The target was a DUF3304 domain-containing protein from Enterobacterales.

Target sequence: MNKKAVWLVPLWLLAGCAGAGYGDYTAGDLRAKNHVAGQGINRFGVNGYSAPGLGGGYCCVLLPRKWIPGMEVLVEWEVDPDPYAILPPLGTDLFREAYARHAAQYRRHSAVVPVPEYGEKRCGMTVHFLPCNQVKVTTVCMGYGTPDYPIKEPLNMPEPENCPVAQQ

Starting minibinder sequence: QKSLTPAEWERLLAEMQADYRRYHQRFLDNGGSEREIEDVFRFFAYVAFHQLGVDDQDQLYYFAKALLAQ

Here is the predicted structure of the unmutated complex.
Amino acid sequence: MNKKAVWLVPLWLLAGCAGAGYGDYTAGDLRAKNHVAGQGINRFGVNGYSAPGLGGGYCCVLLPRKWIPGMEVLVEWEVDPDPYAILPPLGTDLFREAYARHAAQYRRHSAVVPVPEYGEKRCGMTVHFLPCNQVKVTTVCMGYGTPDYPIKEPLNMPEPENCPVAQQ
Amino acid sequence: QKSLTPAEWERLLAEMQADYRRYHQRFLDNGGSEREIEDVFRFFAYVAFHQLGVDDQDQLYYFAKALLAQ
């Protein structure tokens, strides 16, 4: 046991490992949760840092060490509206045609999303995809589903037939 | 939240890795791209997890990562 590498952000003087801590910014893991039933998230990105799917462990998002009032991120993502479609077997001619029709349904979206206030204790960023193309982000160090987690919406919510007018 | 068991994980991963290896070059030869075949196999993972009643999104991420790391 043991090689727990302690990631120390160096607030070192000029003699140390200059540049390792990114100055006024820190890097954090990027992850996502999809709350919408019947939707797949093929990929997403935050401020140009891309992740190839849902889940966690993606490097990276850069955020200021101190929260700035009004700060936002640009979230971009691609939706598969029929993620459980049954297609012909891979390697058949029918598959190629069916997948082309399936992939033609993919839709790309973007939103400018406020970053909630954070203090010195923060843990990367979780992107939450909600019904009607709503997107929220958190930086908290507790897990989704715990009592104090800010996003209260459950997973597997239905997409309504009509979305509110001010959708983003 | 339901996850794959270790046995289900190993069986499904081995099956999908075998399919990926079997069809990868043919897919490229037919004009597909590396990005496209990765998207196809993520899609297959969504379908497989759904058919097994698995809704663990983190496990889906690690499964897709393992599948595509070959």
């Amino acid at each position: 046991m043991n090689k727990k590498a302690v990631w120390l952000v160096p607030l070192w003087l000029l003699a140390g490992c200059a540049g390792a801590g990114y100055g006024d910014y820190t890097a954090g893991d990027l992850r996502a949760k999809n709350h919408v039933a019947g939707q797949g998230i093929n990929r997403f990105g935050v401020n140009g840092y891309s992740a190839p799917g849902l889940g966690g462990g993606y490097c990276c998002v850069l955020l200021p060490r101190k929260w700035i009032p009004g700060m936002e991120v640009l979230v971009e993502w691609e939706v598969d509206p029929d993620p459980y479609a049954i297609l012909p077997p891979l390697g058949t001619d029918l598959f190629r045609e069916a997948y082309a029709r399936h992939a033609a349904q993919y839709r790309r979206h973007s939103a400018v999303v406020p970053v909630p206030e954070y203090g010195e204790k923060r843990c990367g960023m979780t992107v939450h995809f909600l019904p009607c193309n709503q997107v929220k982000v958190t930086t908290v160090c507790m897990g989704y589903g715990t009592p104090d987690y800010p996003i209260k919406e459950p997973l597997n919510m239905p997409e309504p037939e009509n979305c509110p007018v001010a959708q983003q | 939240q339901k996850s794959l068991t270790p046995a289900e994980w190993e069986r499904l991963l081995a099956e999908m890795q075998a399919d990926y290896r079997r069809y990868h070059q043919r897919f490229l030869d037919n004009g597909g791209s590396e990005r496209e075949i990765e998207d196809v196999f993520r899609f297959f993972a969504y379908v497989a997890f759904h058919q097994l009643g698995v809704d663990d999104q983190d496990q889906l991420y690690y499964f897709a990562k393992a599948l595509l790391a070959q």

All structures and binding outcomes described here were computed rather than measured.

## Round 1: R35Y

The predicted effect of R35Y on binding was unfavorable. In the starting design, which served as the first reference, R35 of helix 2 lay near the like-charged target R43. Tyrosine removed that apparent repulsion, yet the variant could not be placed reliably on the target, leaving the loss unexplained. The edit was dropped.

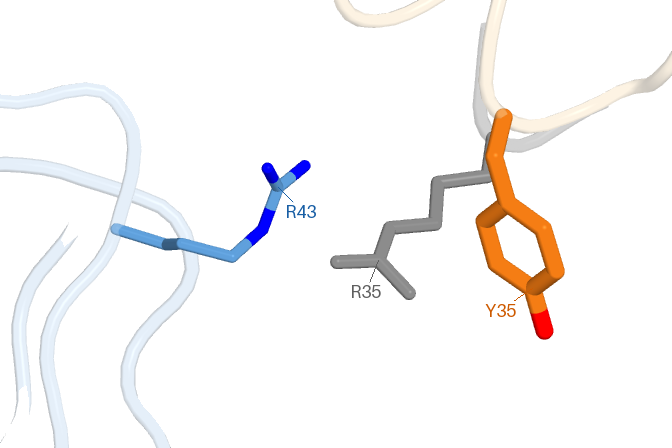
R35Y overlaid on the earlier pose near target R43, with the old side chain gray, the new one orange and the target blue. Only one of the repeated predictions is pictured each time, with dashes for its possible hydrogen bonds; only those that persist from model to model count as bonds in the text.

## Round 2: E36Q and V47A

Together, E36Q and V47A reduced predicted binding. Both lay in helix 2, where E36 had no stable partner and V47 rested against target Y84. Alanine may have covered that ring less well, but the variant's binding mode was uncertain and the edits were not separated. Neither was kept.

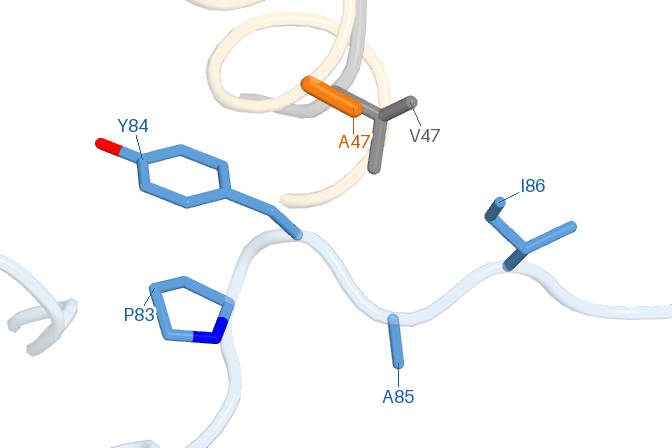
V47A with target P83, Y84, A85 and I86.

## Round 3: H50V

H50V was flagged as a possible loss of predicted affinity. H50, in helix 2, had lain against target Y84. With the smaller, branched valine, no dependable arrangement of the complex emerged, so the contacts offered no explanation. The starting design remained the reference.

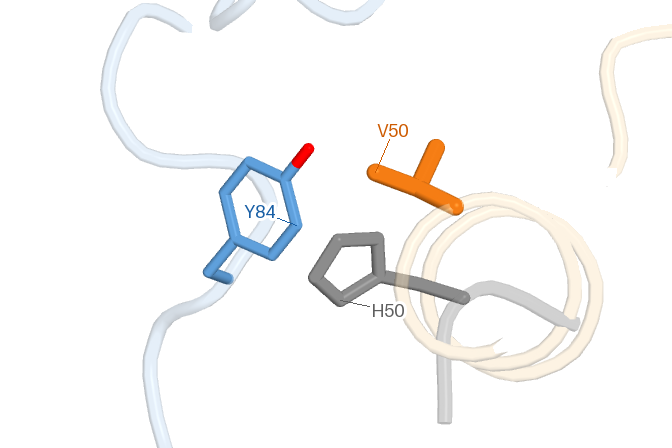
H50V beside target Y84.

## Round 4: Y46R

Y46R appeared to improve modelled binding greatly. In helix 2, Y46 had hydrogen-bonded to the backbone of target I41. Arginine instead formed a salt bridge with target D80, hydrogen-bonded to the P83 backbone and packed against P83 and Y84, while binder F43 lost contact with P83. The gain could have reflected these new interactions or the removal of a poorly accommodated ring. This variant became the reference.

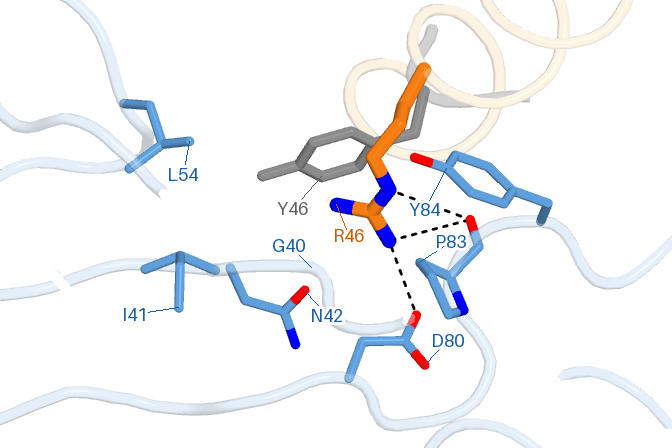
Y46R among target G40, I41, N42, L54, D80, P83 and Y84.

## Round 5: G32F

The computed effect of G32F was essentially neutral. This loop glycine had made no lasting contact, whereas phenylalanine lay against target R96 and Y99. Binder D19 and F27 also reached target L90, and binder R26 hydrogen-bonded to the backbone of target G91. The broader interface brought no clear advantage, and the reference stood.

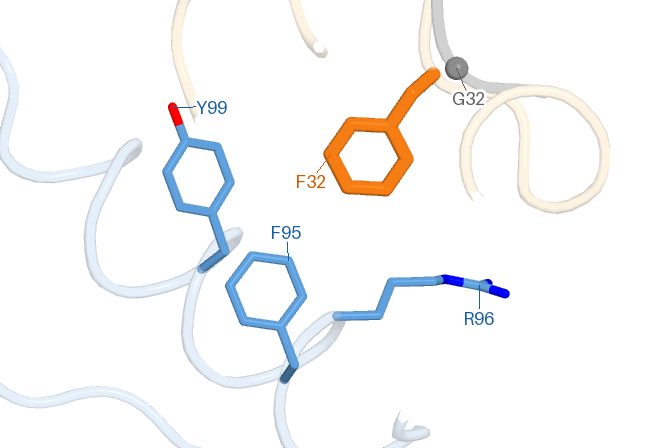
G32F with target F95, R96 and Y99.

## Round 6: Y23I

In this binder, Y23I scarcely altered predicted binding. Either side chain at this helix 1 position covered target L90 and G91, suggesting that nonpolar bulk sufficed without a ring or hydroxyl. Binder F43 gained contact with target Y99, but the edit was not retained.

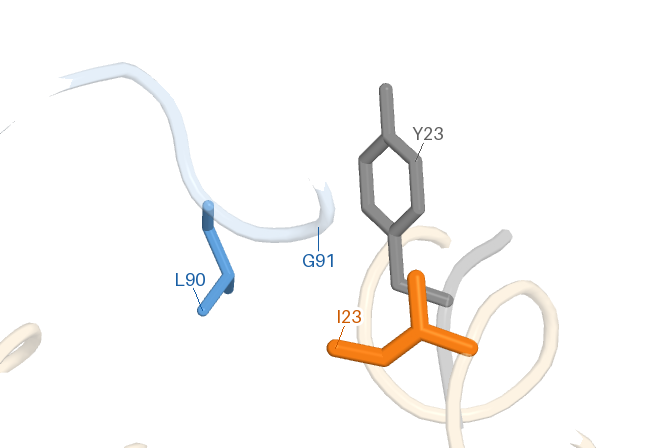
Y23I against target L90 and G91.

## Round 7: H50F and Q57F

Combining H50F with Q57F signalled a large loss of predicted affinity. F50 preserved the contact with target Y84. In helix 3, Q57 had packed against target N34 and hydrogen-bonded to its backbone, whereas F57 found no steady partner. Binder Y61 gained contact with target G57. Losing the glutamine's polar anchor was a plausible cost, although either edit could have been responsible. Both were discarded.

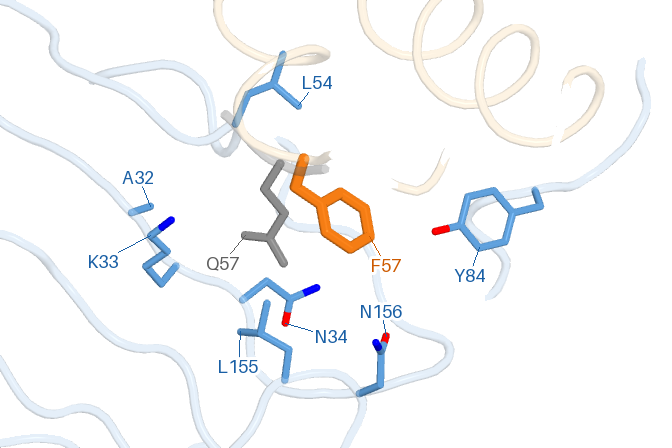
Q57F among target A32, K33, N34, L54, Y84, L155 and N156.

## Round 8: R46G

R46G appeared to have little effect on modelled binding. Glycine gave up the salt bridge to target D80 and the hydrogen bond to P83, and only grazed Y84, while binder F43 regained target P83. This tolerance suggested that the gain in round 4 owed more to removing tyrosine than to arginine's own contacts. The reference kept R46.

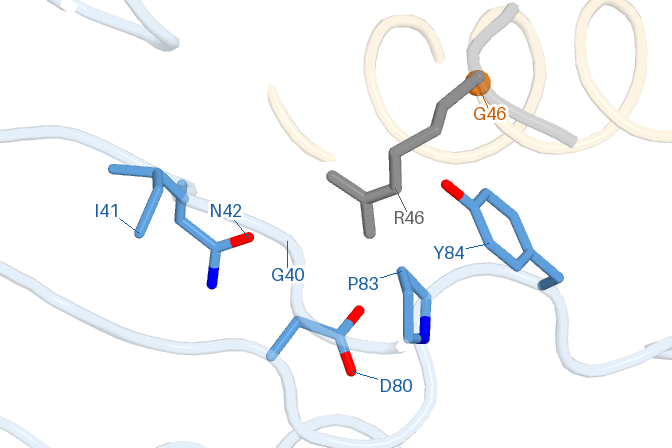
R46G with target G40, I41, N42, D80, P83 and Y84.

## Round 9: Q57S

The prediction for Q57S was unfavorable. Serine exchanged the contacts with target N34 for a hydrogen bond between its own backbone and that of target G55. Binder D58, L60 and Y61 gained contacts with target G56, L54 and G57, respectively, but the salt bridges from binder D39 to target R43 and binder D58 to target K33 disappeared. Glutamine's reach and amide may have helped position helix 3, and it was retained.

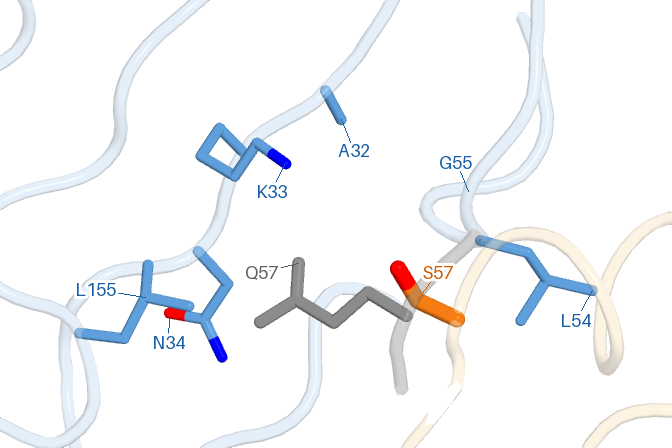
Q57S near target A32, K33, N34, L54, G55 and L155.

## Round 10: G32F and F44L

As a pair, G32F and F44L boosted predicted binding. F32 again met target R96 and Y99. In helix 2, L44 kept the contact with target L90 but relinquished F95, while binder F27 reached both and binder D19 reached L90. Since G32F alone had been neutral, the gain apparently required F44L, perhaps because the smaller leucine let F27 settle against F95. Whether it also required F32 was untested. Both edits entered the reference.

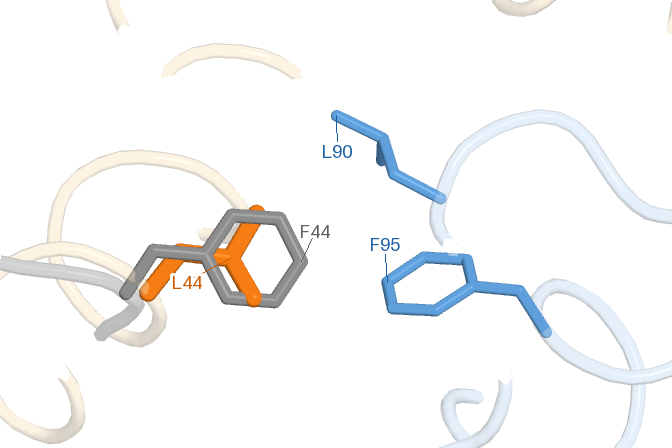
F44L beside target L90 and F95.

## Round 11: R42F

R42F registered as making little difference to predicted affinity. R42, in helix 2, had touched target P52 while lying near the positive target R43. Phenylalanine removed the charge and contacted target G53 instead. Any relief of repulsion was presumably small or offset by the altered packing, and the edit was set aside.

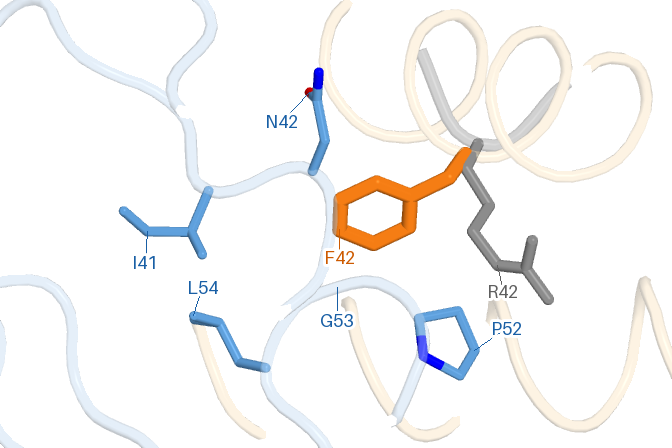
R42F with target I41, N42, P52, G53 and L54.

## Round 12: N30W and H50V

N30W with H50V appeared to leave modelled binding about the same. In helix 1, N30 had touched target R96; tryptophan extended to G91 and T92 and added a backbone hydrogen bond to R96, which binder F32 no longer contacted. V50 still met target Y84. H50V had been unfavorable in the starting design, so W30 or the intervening edits may have compensated for it. Neither edit was adopted.

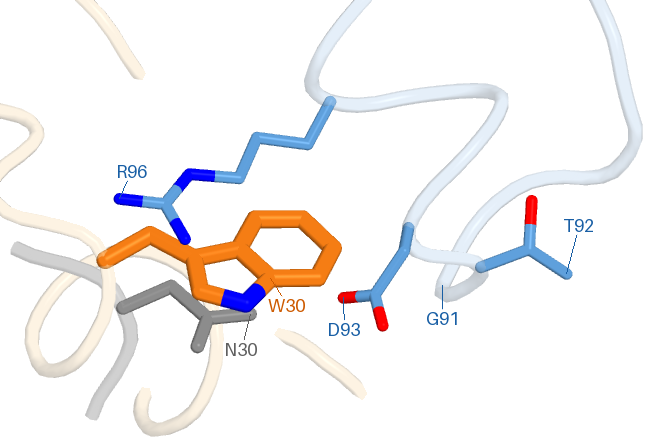
N30W with target G91, T92, D93 and R96.

## Round 13: Y61W

The computed effect of Y61W was negligible. Like tyrosine, tryptophan at this helix 3 position lay over target G55 and G56, and it added a hydrogen bond to the G55 backbone. One large aromatic residue seemed to suit this glycine-rich loop about as well as the other, and the reference was unchanged.

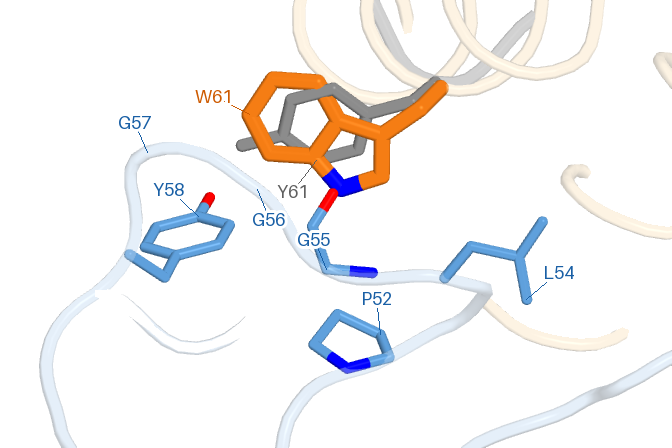
Y61W alongside target P52, L54, G55, G56, G57 and Y58.

## Round 14: H50L

In this binder, H50L sharply reduced predicted binding. Leucine still touched target Y84, but binder R46 no longer did. Binder R35 also lost its packing against target R43, while binder Y61 gained target L54. Histidine's flat, polar ring may have supported the arrangement around Y84 in a way that hydrophobic contact alone did not guarantee. H50 was kept.

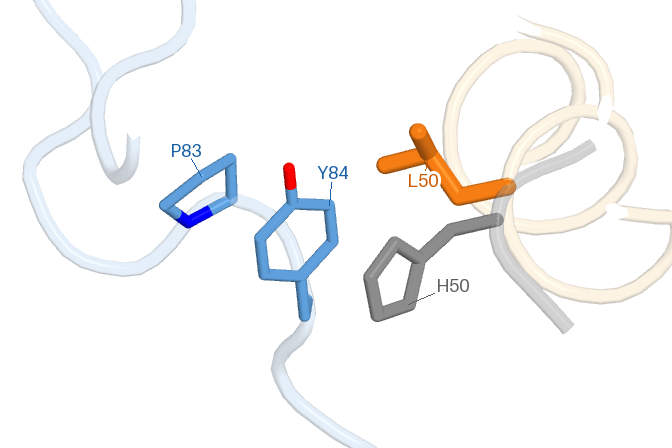
H50L beside target P83 and Y84.

## Round 15: D19L

D19L was marked as roughly neutral for predicted affinity. Aspartate and leucine both reached target L90 from helix 1. Although leucine was the closer chemical match for that nonpolar partner, it made no new contact and was not carried forward.

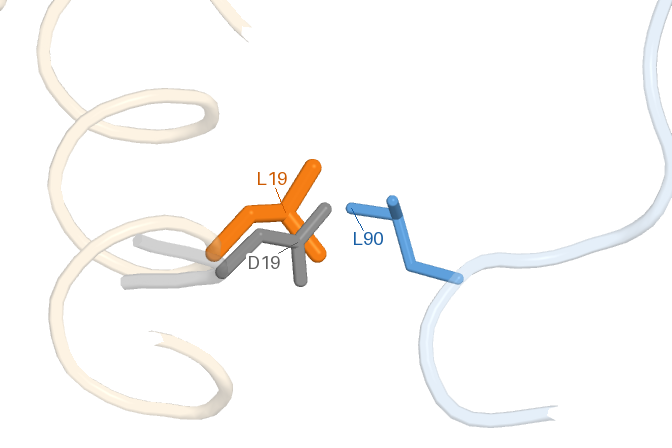
D19L against target L90.

## Round 16: Y61G

Y61G appeared to improve modelled binding. Tyrosine had covered target G55 and G56, whereas glycine only brushed L54, G55 and Y58. Binder R42 and L60 now packed against target L54 in place of binder Q57, and binder D58 hydrogen-bonded to the backbone of target G56. Removing the ring may have let the target loop fit more closely, outweighing a lost salt bridge between binder D39 and target R43. This variant became the reference.

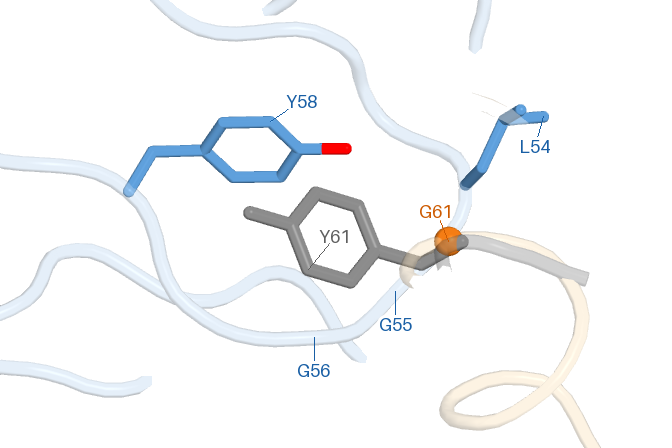
Y61G with target L54, G55, G56 and Y58.

## Round 17: D39N and V40E

The joint effect of D39N and V40E, both in helix 2, was predicted to be unfavorable. Position 39 remained in marginal contact with target R43 and Y99. E40, like valine, lay against target F95 and Y99, while binder R35 lost its packing against target R43. Placing a carboxylate on an aromatic surface was the likelier penalty, although the edits were not tested separately. Neither was kept.

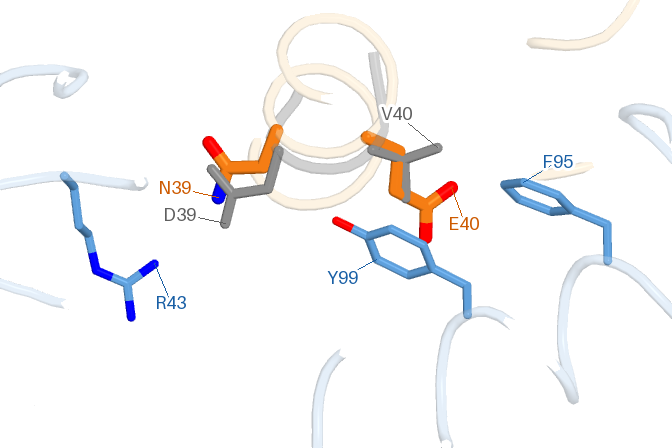
V40E and D39N with target R43, F95 and Y99.

## The resulting design and the target's preferences

The best design was the reference from round 16, which carried G32F, F44L, Y46R and Y61G and ranked far above the start in predicted binding.

Final sequence: QKSLTPAEWERLLAEMQADYRRYHQRFLDNGFSEREIEDVFRFLARVAFHQLGVDDQDQLGYFAKALLAQ

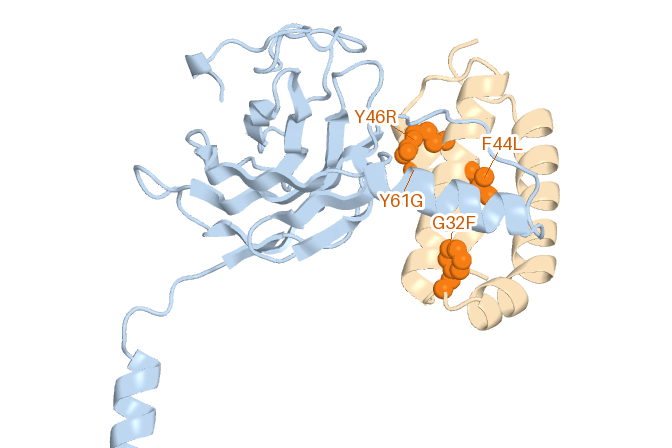
The final complex, with the target pale blue, the binder pale orange and side chains differing from the start as orange spheres.

The predictions favored a nonpolar binder face over target L90, F95 and Y99, supplied by Y23, F27, F32, V40, F41 and L44, with binder F43 covering target A85, L87 and H102. Isoleucine also served at position 23, and leucine was preferred to phenylalanine at 44 when F32 was present. Around target Y84, the favored design carried V47, H50 and R46, although glycine did about as well at 46. In helix 3, the predictions favored Q57 for reaching the backbone of target N34, and glycine over an aromatic residue at 61, where the binder faced the glycine-rich loop.

The choices to avoid, on these predictions, were tyrosine at binder positions 35 and 46, leucine at 50 and serine at 57. Valine at 50 depended on context, while alanine at 47, glutamate at 40 and phenylalanine at 50 or 57 were suspect only from paired edits. Added contacts often left predicted binding unchanged, whereas every improvement included the replacement of an aromatic residue at the interface.